# Substitutions in a nanobody against a cyanobacterial cupin

The target is a Cupin 2 conserved barrel domain protein from Cyanophyceae.

Target sequence: MVATLASPPTTSIHLPDLIQYPASGVYSRILARDAVCRSSLFCLTAGTEIDKHTAPHNATIHIVEGAGKLTFQNEARFLEAGRFITVPAQIPYAIKALSNMTFVLTHSVNI

Starting nanobody, numbered sequentially along the chain: QVQLQESGGGLVQPGGSLRLSCAASGTLLSLHALGWYRQAPGKERELVASITVLLFEKYAESVEGRFTISRDNVKNTLYLQMNSLKPEDTAMYYCRDEKTGSWGQGTQVTVSS

Predicted starting complex, target first:
Amino acid sequence: MVATLASPPTTSIHLPDLIQYPASGVYSRILARDAVCRSSLFCLTAGTEIDKHTAPHNATIHIVEGAGKLTFQNEARFLEAGRFITVPAQIPYAIKALSNMTFVLTHSVNI
Amino acid sequence: QVQLQESGGGLVQPGGSLRLSCAASGTLLSLHALGWYRQAPGKERELVASITVLLFEKYAESVEGRFTISRDNVKNTLYLQMNSLKPEDTAMYYCRDEKTGSWGQGTQVTVSS
Repeated sequence: MVATLASPPTTSIHLPDLIQYPASGVYSRILARDAVCRSSLFCLTAGTEIDKHTAPHNATIHIVEGAGKLTFQNEARFLEAGRFITVPAQIPYAIKALSNMTFVLTHSVNI
Repeated sequence: QVQLQESGGGLVQPGGSLRLSCAASGTLLSLHALGWYRQAPGKERELVASITVLLFEKYAESVEGRFTISRDNVKNTLYLQMNSLKPEDTAMYYCRDEKTGSWGQGTQVTVSS
């Protein structure tokens, strides 16, 4: 058995039970991780802006609740509950919460 | 100005572990990329690890697999877990708020028998 690379046990999480909005900024927590994949929950209080940045790995963003904007190079796209977004590695993007907004970000390491 | 305070350094034997903390006041770290740097005597300060607002991590090649950066936005604190420490890890360790450019005062890590 490889201790750090062992498959995690099967889990079931009801995301609304974990949602918290700070007075300002971002609440975050890791939902699951292993050697090749991580999923994290991000709760952005209305008005929060995550500045343009790049990520080293391909990622997906699943909007759980609320509304916002994703800025992808020179285009803005609206975010709403149920939105699923793919973000390729090294492509810069920014996120703005227009309301209190929660999303799950999952990323992988290229193997 | 942002105030950053490192702690958790000390003397440890080779193969040992330490956990560094960097607590902040005067700013909300949850909106900033953060980093750990180190400086050995006679050398330039180098990046050890960084973490973004969305928790993307980056590591210097010399520490990958041994060190883990993390953040706790509720406690407004940055961490560095250092495992399998080697004598070459001996240095003053600094946290940095990458958005503002602010530095902590540093905490000494010494790996020696």

All structures and binding outcomes here are computed predictions, not measurements.

## Design 1: Leu31Trp + Leu54Gly

Is this variant a stronger or weaker binder than its parent, the starting nanobody?

Prediction: Much weaker.

In the parent, CDR1's Leu31 rests on target Gly25, and CDR2's Leu54 sits in a largely hydrophobic pocket of target Phe42, Ile50, His53, Tyr93, Phe103 and Leu105. The variant cannot be placed reliably. Glycine would empty that pocket, and tryptophan may add crowding. The parent stays, as it does whenever a design fails to improve on it.

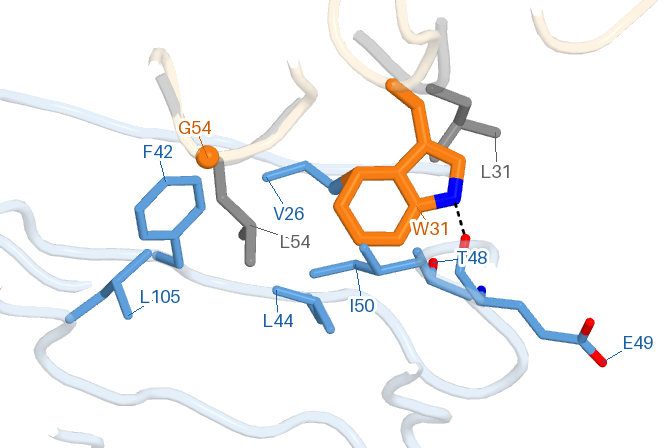
Leu54Gly + Leu31Trp near target Val26, Phe42 and Ile50, with old side chains gray, new ones orange and target residues blue. In every panel, a dashed line is a polar contact in that particular model; the text follows the consensus of the predictions, so the two can differ.

## Design 2: Leu28Asn + Ala33Pro

How do these CDR1 substitutions look for binding?

Prediction: Promising; binding improves.

Leu28 only grazes target Ser24 and Gly25, whereas Asn28 hydrogen-bonds to Ser24, including its backbone. An amide plausibly suits this polar loop better. Position 33 has no lasting target contact before or after, though proline may stiffen CDR1, and binder Leu31 now reaches target Thr48. Both substitutions carry forward into the new parent.

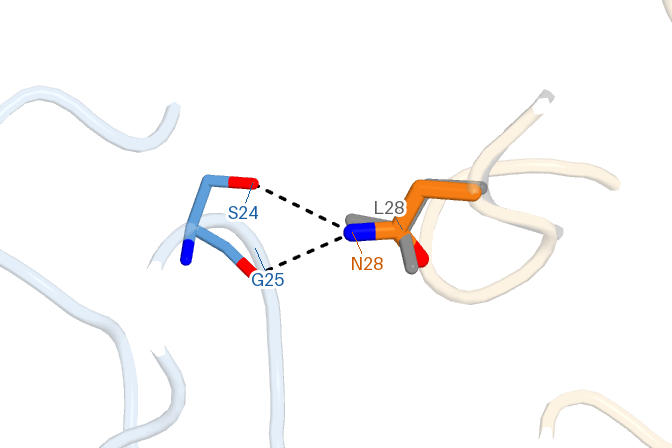
Leu28Asn beside target Ser24 and Gly25.

## Design 3: Ser30Asp + Leu55Tyr

Would you tag this variant better, worse or a tie?

Prediction: Far worse.

In CDR1, Asp30 keeps serine's packing and backbone hydrogen bond with target Val26. In CDR2, Tyr55 keeps leucine's backbone hydrogen bond to target Arg38 but trades packing on Phe42 for Ile30 and a hydrogen bond to target Ser28. Binder Asn28 loses the target's Ser24 backbone, and framework Val74 leaves target Tyr27, suggesting that the binder shifts.

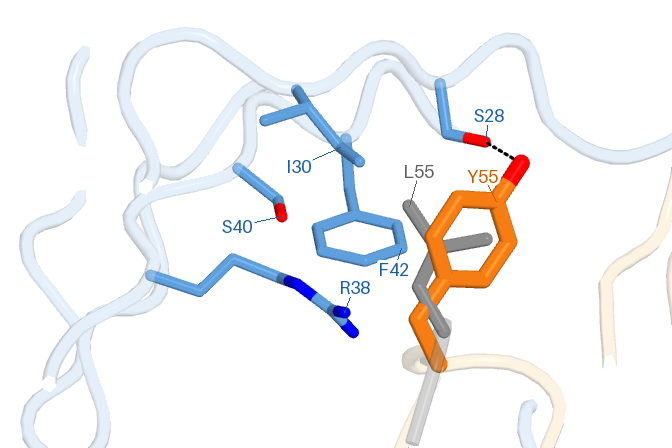
Leu55Tyr among target Ser28, Ile30, Arg38 and Phe42.

## Design 4: Asn28Tyr + Leu55Val

How does this variant's affinity compare with the parent's?

Prediction: It falls far short.

No trustworthy bound arrangement emerges, so the new contacts are unknown. Tyrosine removes the amide that bonds to target Ser24, and the shorter valine may fit target Phe42 less well.

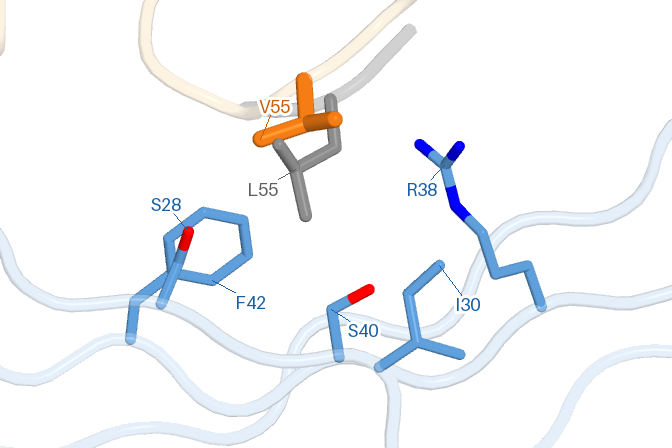
Leu55Val near target Ile30, Arg38 and Phe42.

## Design 5: Ser30Asn + Leu55His

Is the effect on affinity positive, negative or null?

Prediction: Strongly negative.

His55 retains leucine's contacts and adds a hydrogen bond to target Ser28. Asn30 still packs on target Val26 but lacks serine's bond to its backbone. Binder Asn28 also loses the target's Ser24 backbone, and binder Glu57 its salt bridge to target Arg33. These losses may outweigh the gain.

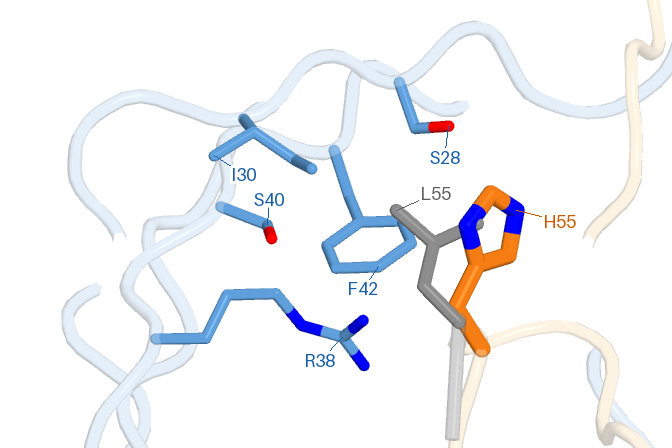
Leu55His near target Ser28, Arg38 and Phe42.

## Design 6: Asn28Tyr + Phe56His

How would this pair change the interaction with the target?

Prediction: It would weaken it greatly.

Tyr28 finds no stable partner, and binder Ser30 loses its hydrogen bond to target Val26. In CDR2, Phe56 lies against target Ala55, Pro56 and His107; histidine exchanges His107 for Leu105 and hydrogen-bonds to Tyr93. A loosened CDR1 and a more polar ring could both contribute.

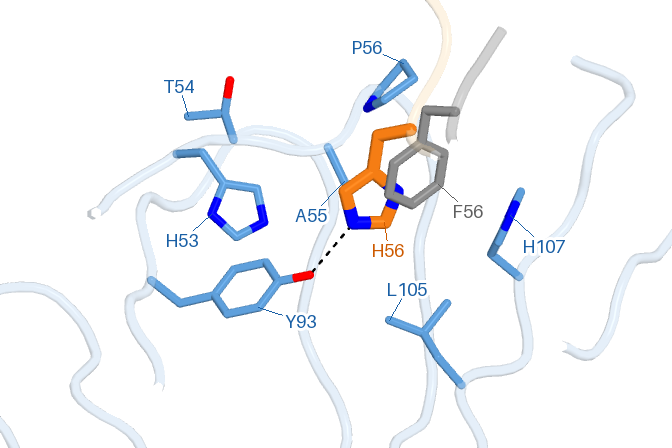
Phe56His among target Ala55, Pro56, Tyr93 and His107.

## Design 7: Ser30Ala + Leu55Ile

Does this pair make a stronger binder or a weaker one?

Prediction: A much weaker one.

Without a hydroxyl, Ala30 loses the hydrogen bond to target Val26 and only brushes it. Binder Asn28 again lets go of the target's Ser24 backbone, so Ser30 may help position its neighbor. Ile55 keeps leucine's contacts, which therefore reveal no cost from its different branching.

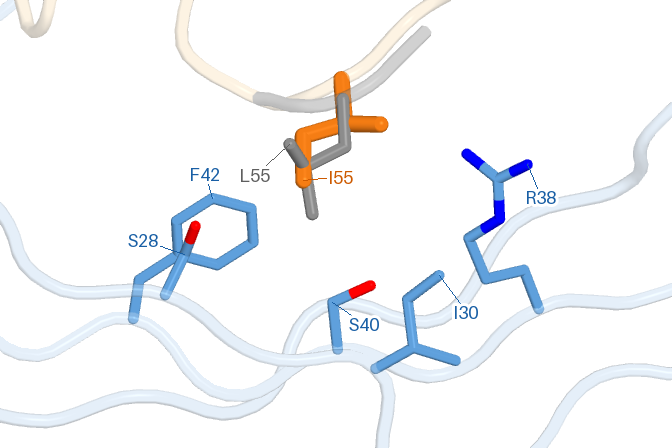
Leu55Ile beside target Arg38 and Phe42.

## Design 8: Asn28Thr + Ser30Val

What is the outlook for binding here?

Prediction: Poor; binding deteriorates.

Neither new residue holds steadily to the target, so the parent's hydrogen bonds to target Ser24 and Val26 disappear. Threonine is polar but perhaps too short, and valine's side chain cannot hydrogen-bond.

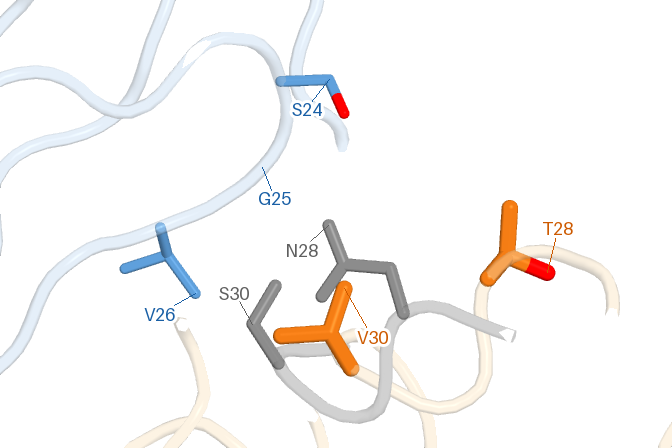
Ser30Val + Asn28Thr facing target Ser24, Gly25 and Val26.

## Design 9: Leu31Ile + Leu55Asn

Better, worse or a tie?

Prediction: A tie.

Ile31 keeps target Gly25 but gives up leucine's packing on Val26 and Thr48. Asn55 preserves the contacts with target Arg38 and Phe42 and hydrogen-bonds to target Ser28, while binder Glu57 loses target Arg33. Asparagine resembles leucine in shape, which may explain the tolerance, though opposing effects could also cancel. Neither substitution is kept.

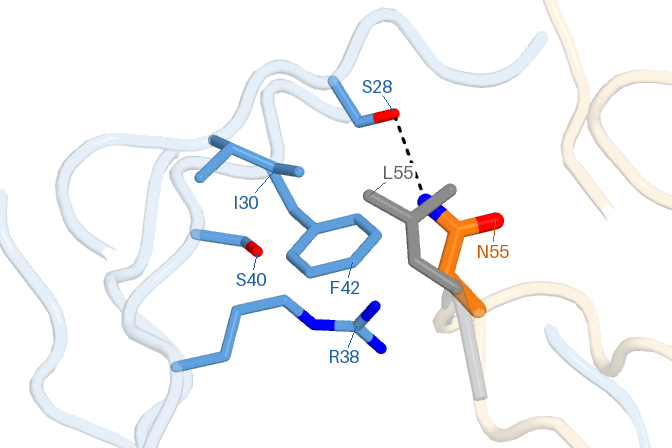
Leu55Asn near target Ser28, Arg38 and Phe42.

## Design 10: Asn28Ser + Leu55Arg

How does this variant measure up to the parent in affinity?

Prediction: It falls short.

Binder Ser28 fails to hold target Ser24, and binder Ser30 detaches from target Val26. Arg55 packs on target Phe42 and hydrogen-bonds to the target's Ser28, but loses the backbone bond to Arg38. A positive charge near that target arginine may add to the cost of releasing CDR1.

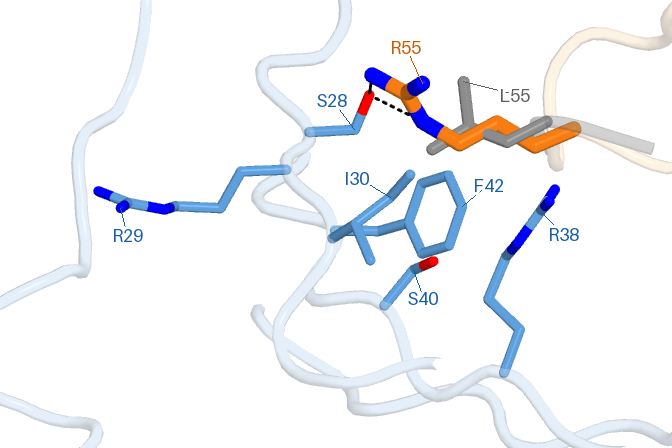
Leu55Arg near target Ser28, Arg38 and Phe42.

## Design 11: Ser30Gly + Phe56Ser

Do these substitutions have a positive, negative or null effect on affinity?

Prediction: Negative.

Gly30 loses the hydrogen bond to target Val26 and scarcely meets it, and binder Asn28 loses the target's Ser24 backbone. Ser56 retains target Ala55 but not Pro56 or His107. New packing of binder Thr52 on target His53 apparently cannot compensate for the smaller side chains.

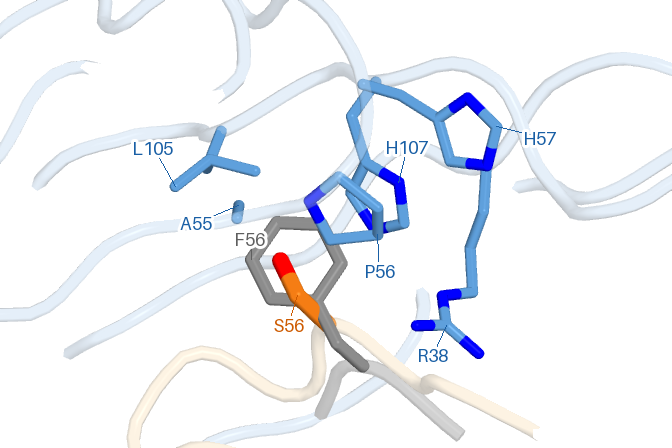
Phe56Ser near target Ala55, Pro56 and His107.

## Design 12: Asn28Gln + Leu54Phe

What would this pair do to the interaction?

Prediction: It would weaken it.

Glutamine carries asparagine's amide on a longer arm, yet only skims target Ser24, without hydrogen bonding. Phe54 keeps the parent's pocket contacts and also reaches target Ile50 and Ile95. Either the ring fits less comfortably or its benefit is masked by the loss at binder position 28.

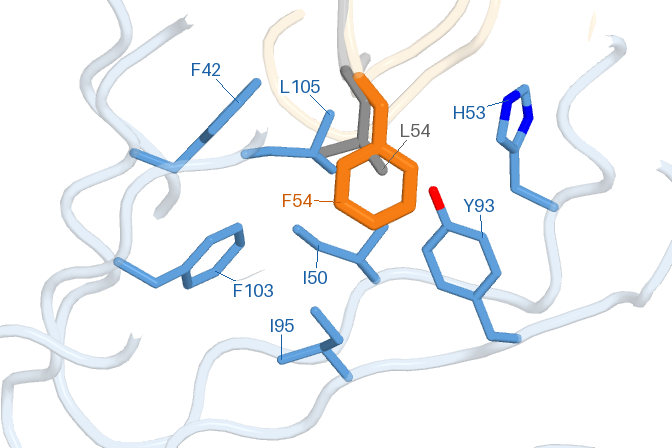
Leu54Phe among target Phe42, Ile50, Tyr93, Ile95 and Phe103.

## Design 13: Leu31Thr + Glu57Asp

Which describes this variant, a stronger binder or a weaker one?

Prediction: A stronger binder.

Leu31 packs on target Gly25, Val26 and Thr48; Thr31 only lightly touches these and Glu49. In CDR2, Glu57 forms salt bridges with target Arg33 and Arg38, while the shorter Asp57 merely grazes Arg38. The contacts do not explain the gain. Both substitutions carry forward into the new parent.

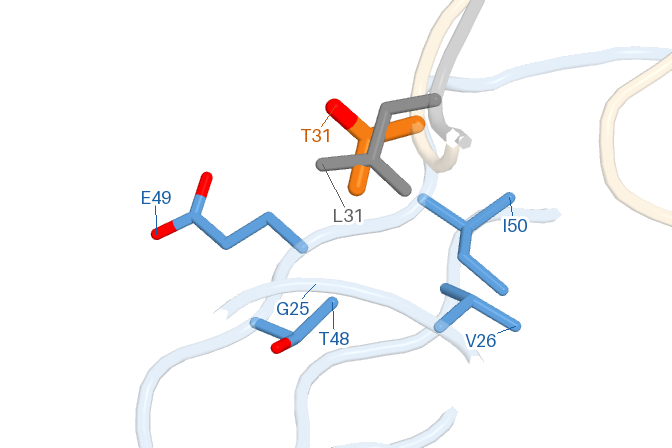
Leu31Thr beside target Gly25, Val26, Thr48 and Glu49.

## Design 14: Leu55Phe + Lys99Asn

How does binding look with this pair?

Prediction: Very poor; binding deteriorates sharply.

Phe55 keeps leucine's contacts and spreads onto target Ser28, Arg29, Ile30 and Ser40, while framework Asn73 gains a hydrogen bond to target Ser28. In CDR3, neutral Asn99 cannot reproduce lysine's salt bridge with target Asp51. The lost charge pair, the bulky ring or both may be responsible.

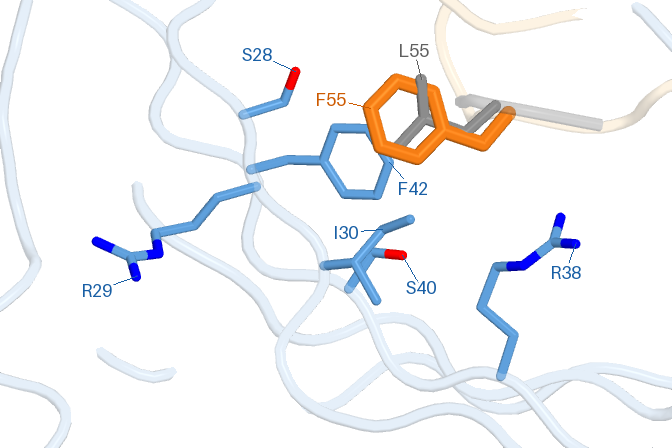
Leu55Phe among target Ser28, Arg29, Ile30, Ser40 and Phe42.

## Design 15: Leu54Lys + Leu55Tyr

Which tag fits: better, worse or tie?

Prediction: Worse, by a wide margin.

The variant has no dependable bound position. Lys54 would bring a charge into the target's hydrophobic pocket, where burial is usually costly, and Tyr55 would put a large ring where leucine meets target Phe42.

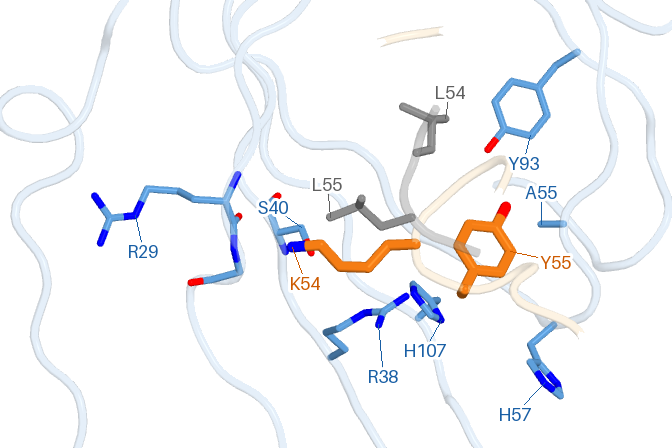
Leu54Lys + Leu55Tyr laid onto the parent's pose, near target Ile30, Arg38, Tyr93 and His107.

## Design 16: Leu55Asn + Phe56Asp

Where does this variant's affinity stand relative to the parent's?

Prediction: Below it.

Asn55 keeps the backbone bond to target Arg38 but here loses Phe42. Of phenylalanine's packing on target Ala55, Pro56, Leu105 and His107, Asp56 retains only Pro56. Since Asn55 appears in the tie of Design 9, suspicion falls on placing a carboxylate against this largely nonpolar patch.

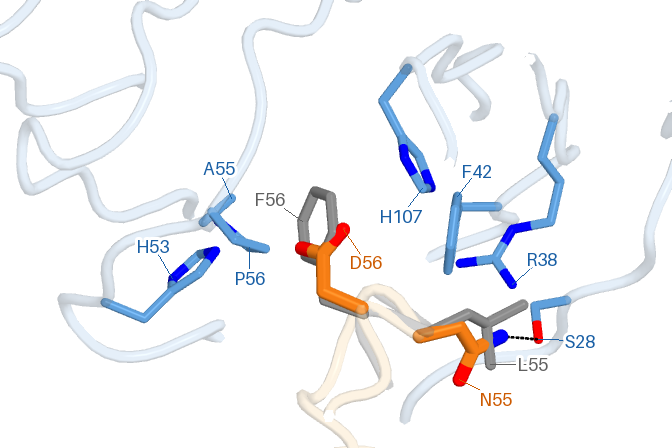
Phe56Asp + Leu55Asn near target Arg38, Phe42, Pro56 and His107.

## Design 17: Asn28Ser + Thr31Leu

Is the change in affinity positive, negative or null?

Prediction: Negative.

Leu31 restores packing on target Gly25, Val26 and Thr48, but serine again lacks asparagine's hydrogen bonds to target Ser24. That loss is a plausible cause, although undoing Leu31Thr may also count.

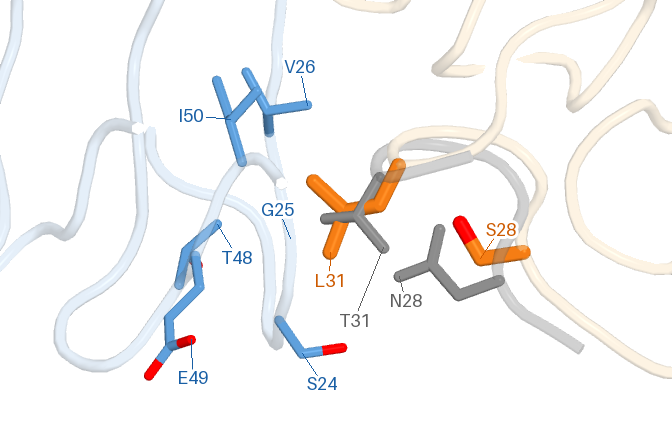
Thr31Leu + Asn28Ser beside target Ser24, Gly25, Val26 and Thr48.

## Design 18: Leu55Ile + Phe56Leu

How would these substitutions alter the interaction?

Prediction: They would weaken it greatly.

Ile55 keeps leucine's contacts and adds target Ile30. Leu56 holds target Ala55 and His107 but loses Pro56 and Leu105. Both remain hydrophobic, so shape probably matters: leucine lacks the flat ring, and isoleucine branches close to the backbone.

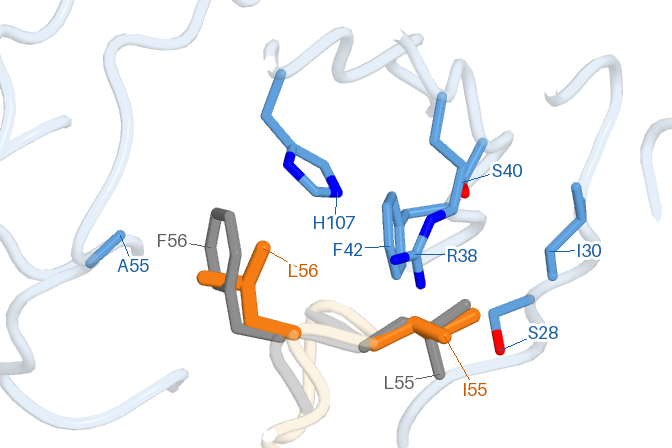
Leu55Ile + Phe56Leu near target Ile30, Phe42, Ala55 and His107.

## The final design

Design 13 is the best overall, carrying Leu28Asn + Leu31Thr + Ala33Pro + Glu57Asp. It is predicted to bind far better than the start, with moderate confidence in the modelled interface.

Final sequence: QVQLQESGGGLVQPGGSLRLSCAASGTNLSTHPLGWYRQAPGKERELVASITVLLFDKYAESVEGRFTISRDNVKNTLYLQMNSLKPEDTAMYYCRDEKTGSWGQGTQVTVSS

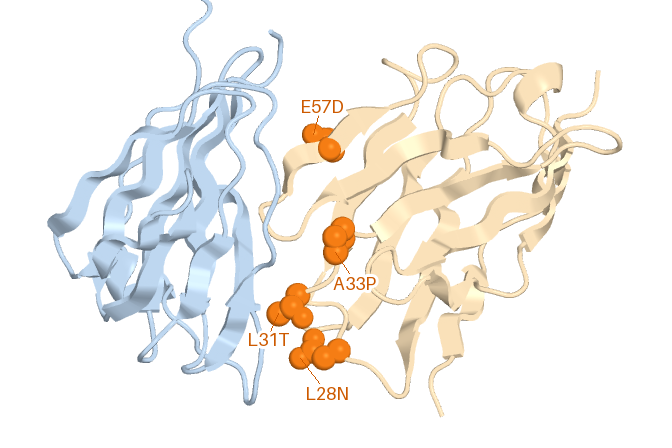
The whole final complex, target pale blue and binder pale orange, with side chains that differ from the start as orange spheres.

## What this target wants

Because substitutions come in pairs, preferences at single positions are inferences. In CDR2, the predictions favor hydrophobic Leu54 in the pocket around target Phe42, Tyr93 and Phe103, and aromatic Phe56 against target Ala55, Pro56, Leu105 and His107. Between them, Leu55 packs on target Phe42 and bonds through its backbone to Arg38; asparagine can be tolerated there.

In CDR1, they favor precise polar contacts: Asn28 with target Ser24, and Ser30 with the target's Val26 backbone. Every design replacing either scores worse in predicted binding. The best design also pairs Lys99 with target Asp51, packs Val53 on target Ile50 and Val74 on target Tyr27, and hydrogen-bonds Asn73 to the target's Val26 backbone. Thr31, Pro33 and Asp57 accompany the gains despite little direct contact.

The predictions disfavor emptying or charging binder position 54, placing a ring, valine, isoleucine or arginine at 55, and replacing the phenyl ring at 56. They do not reward extra contacts that come at the expense of CDR1's hydrogen bonds.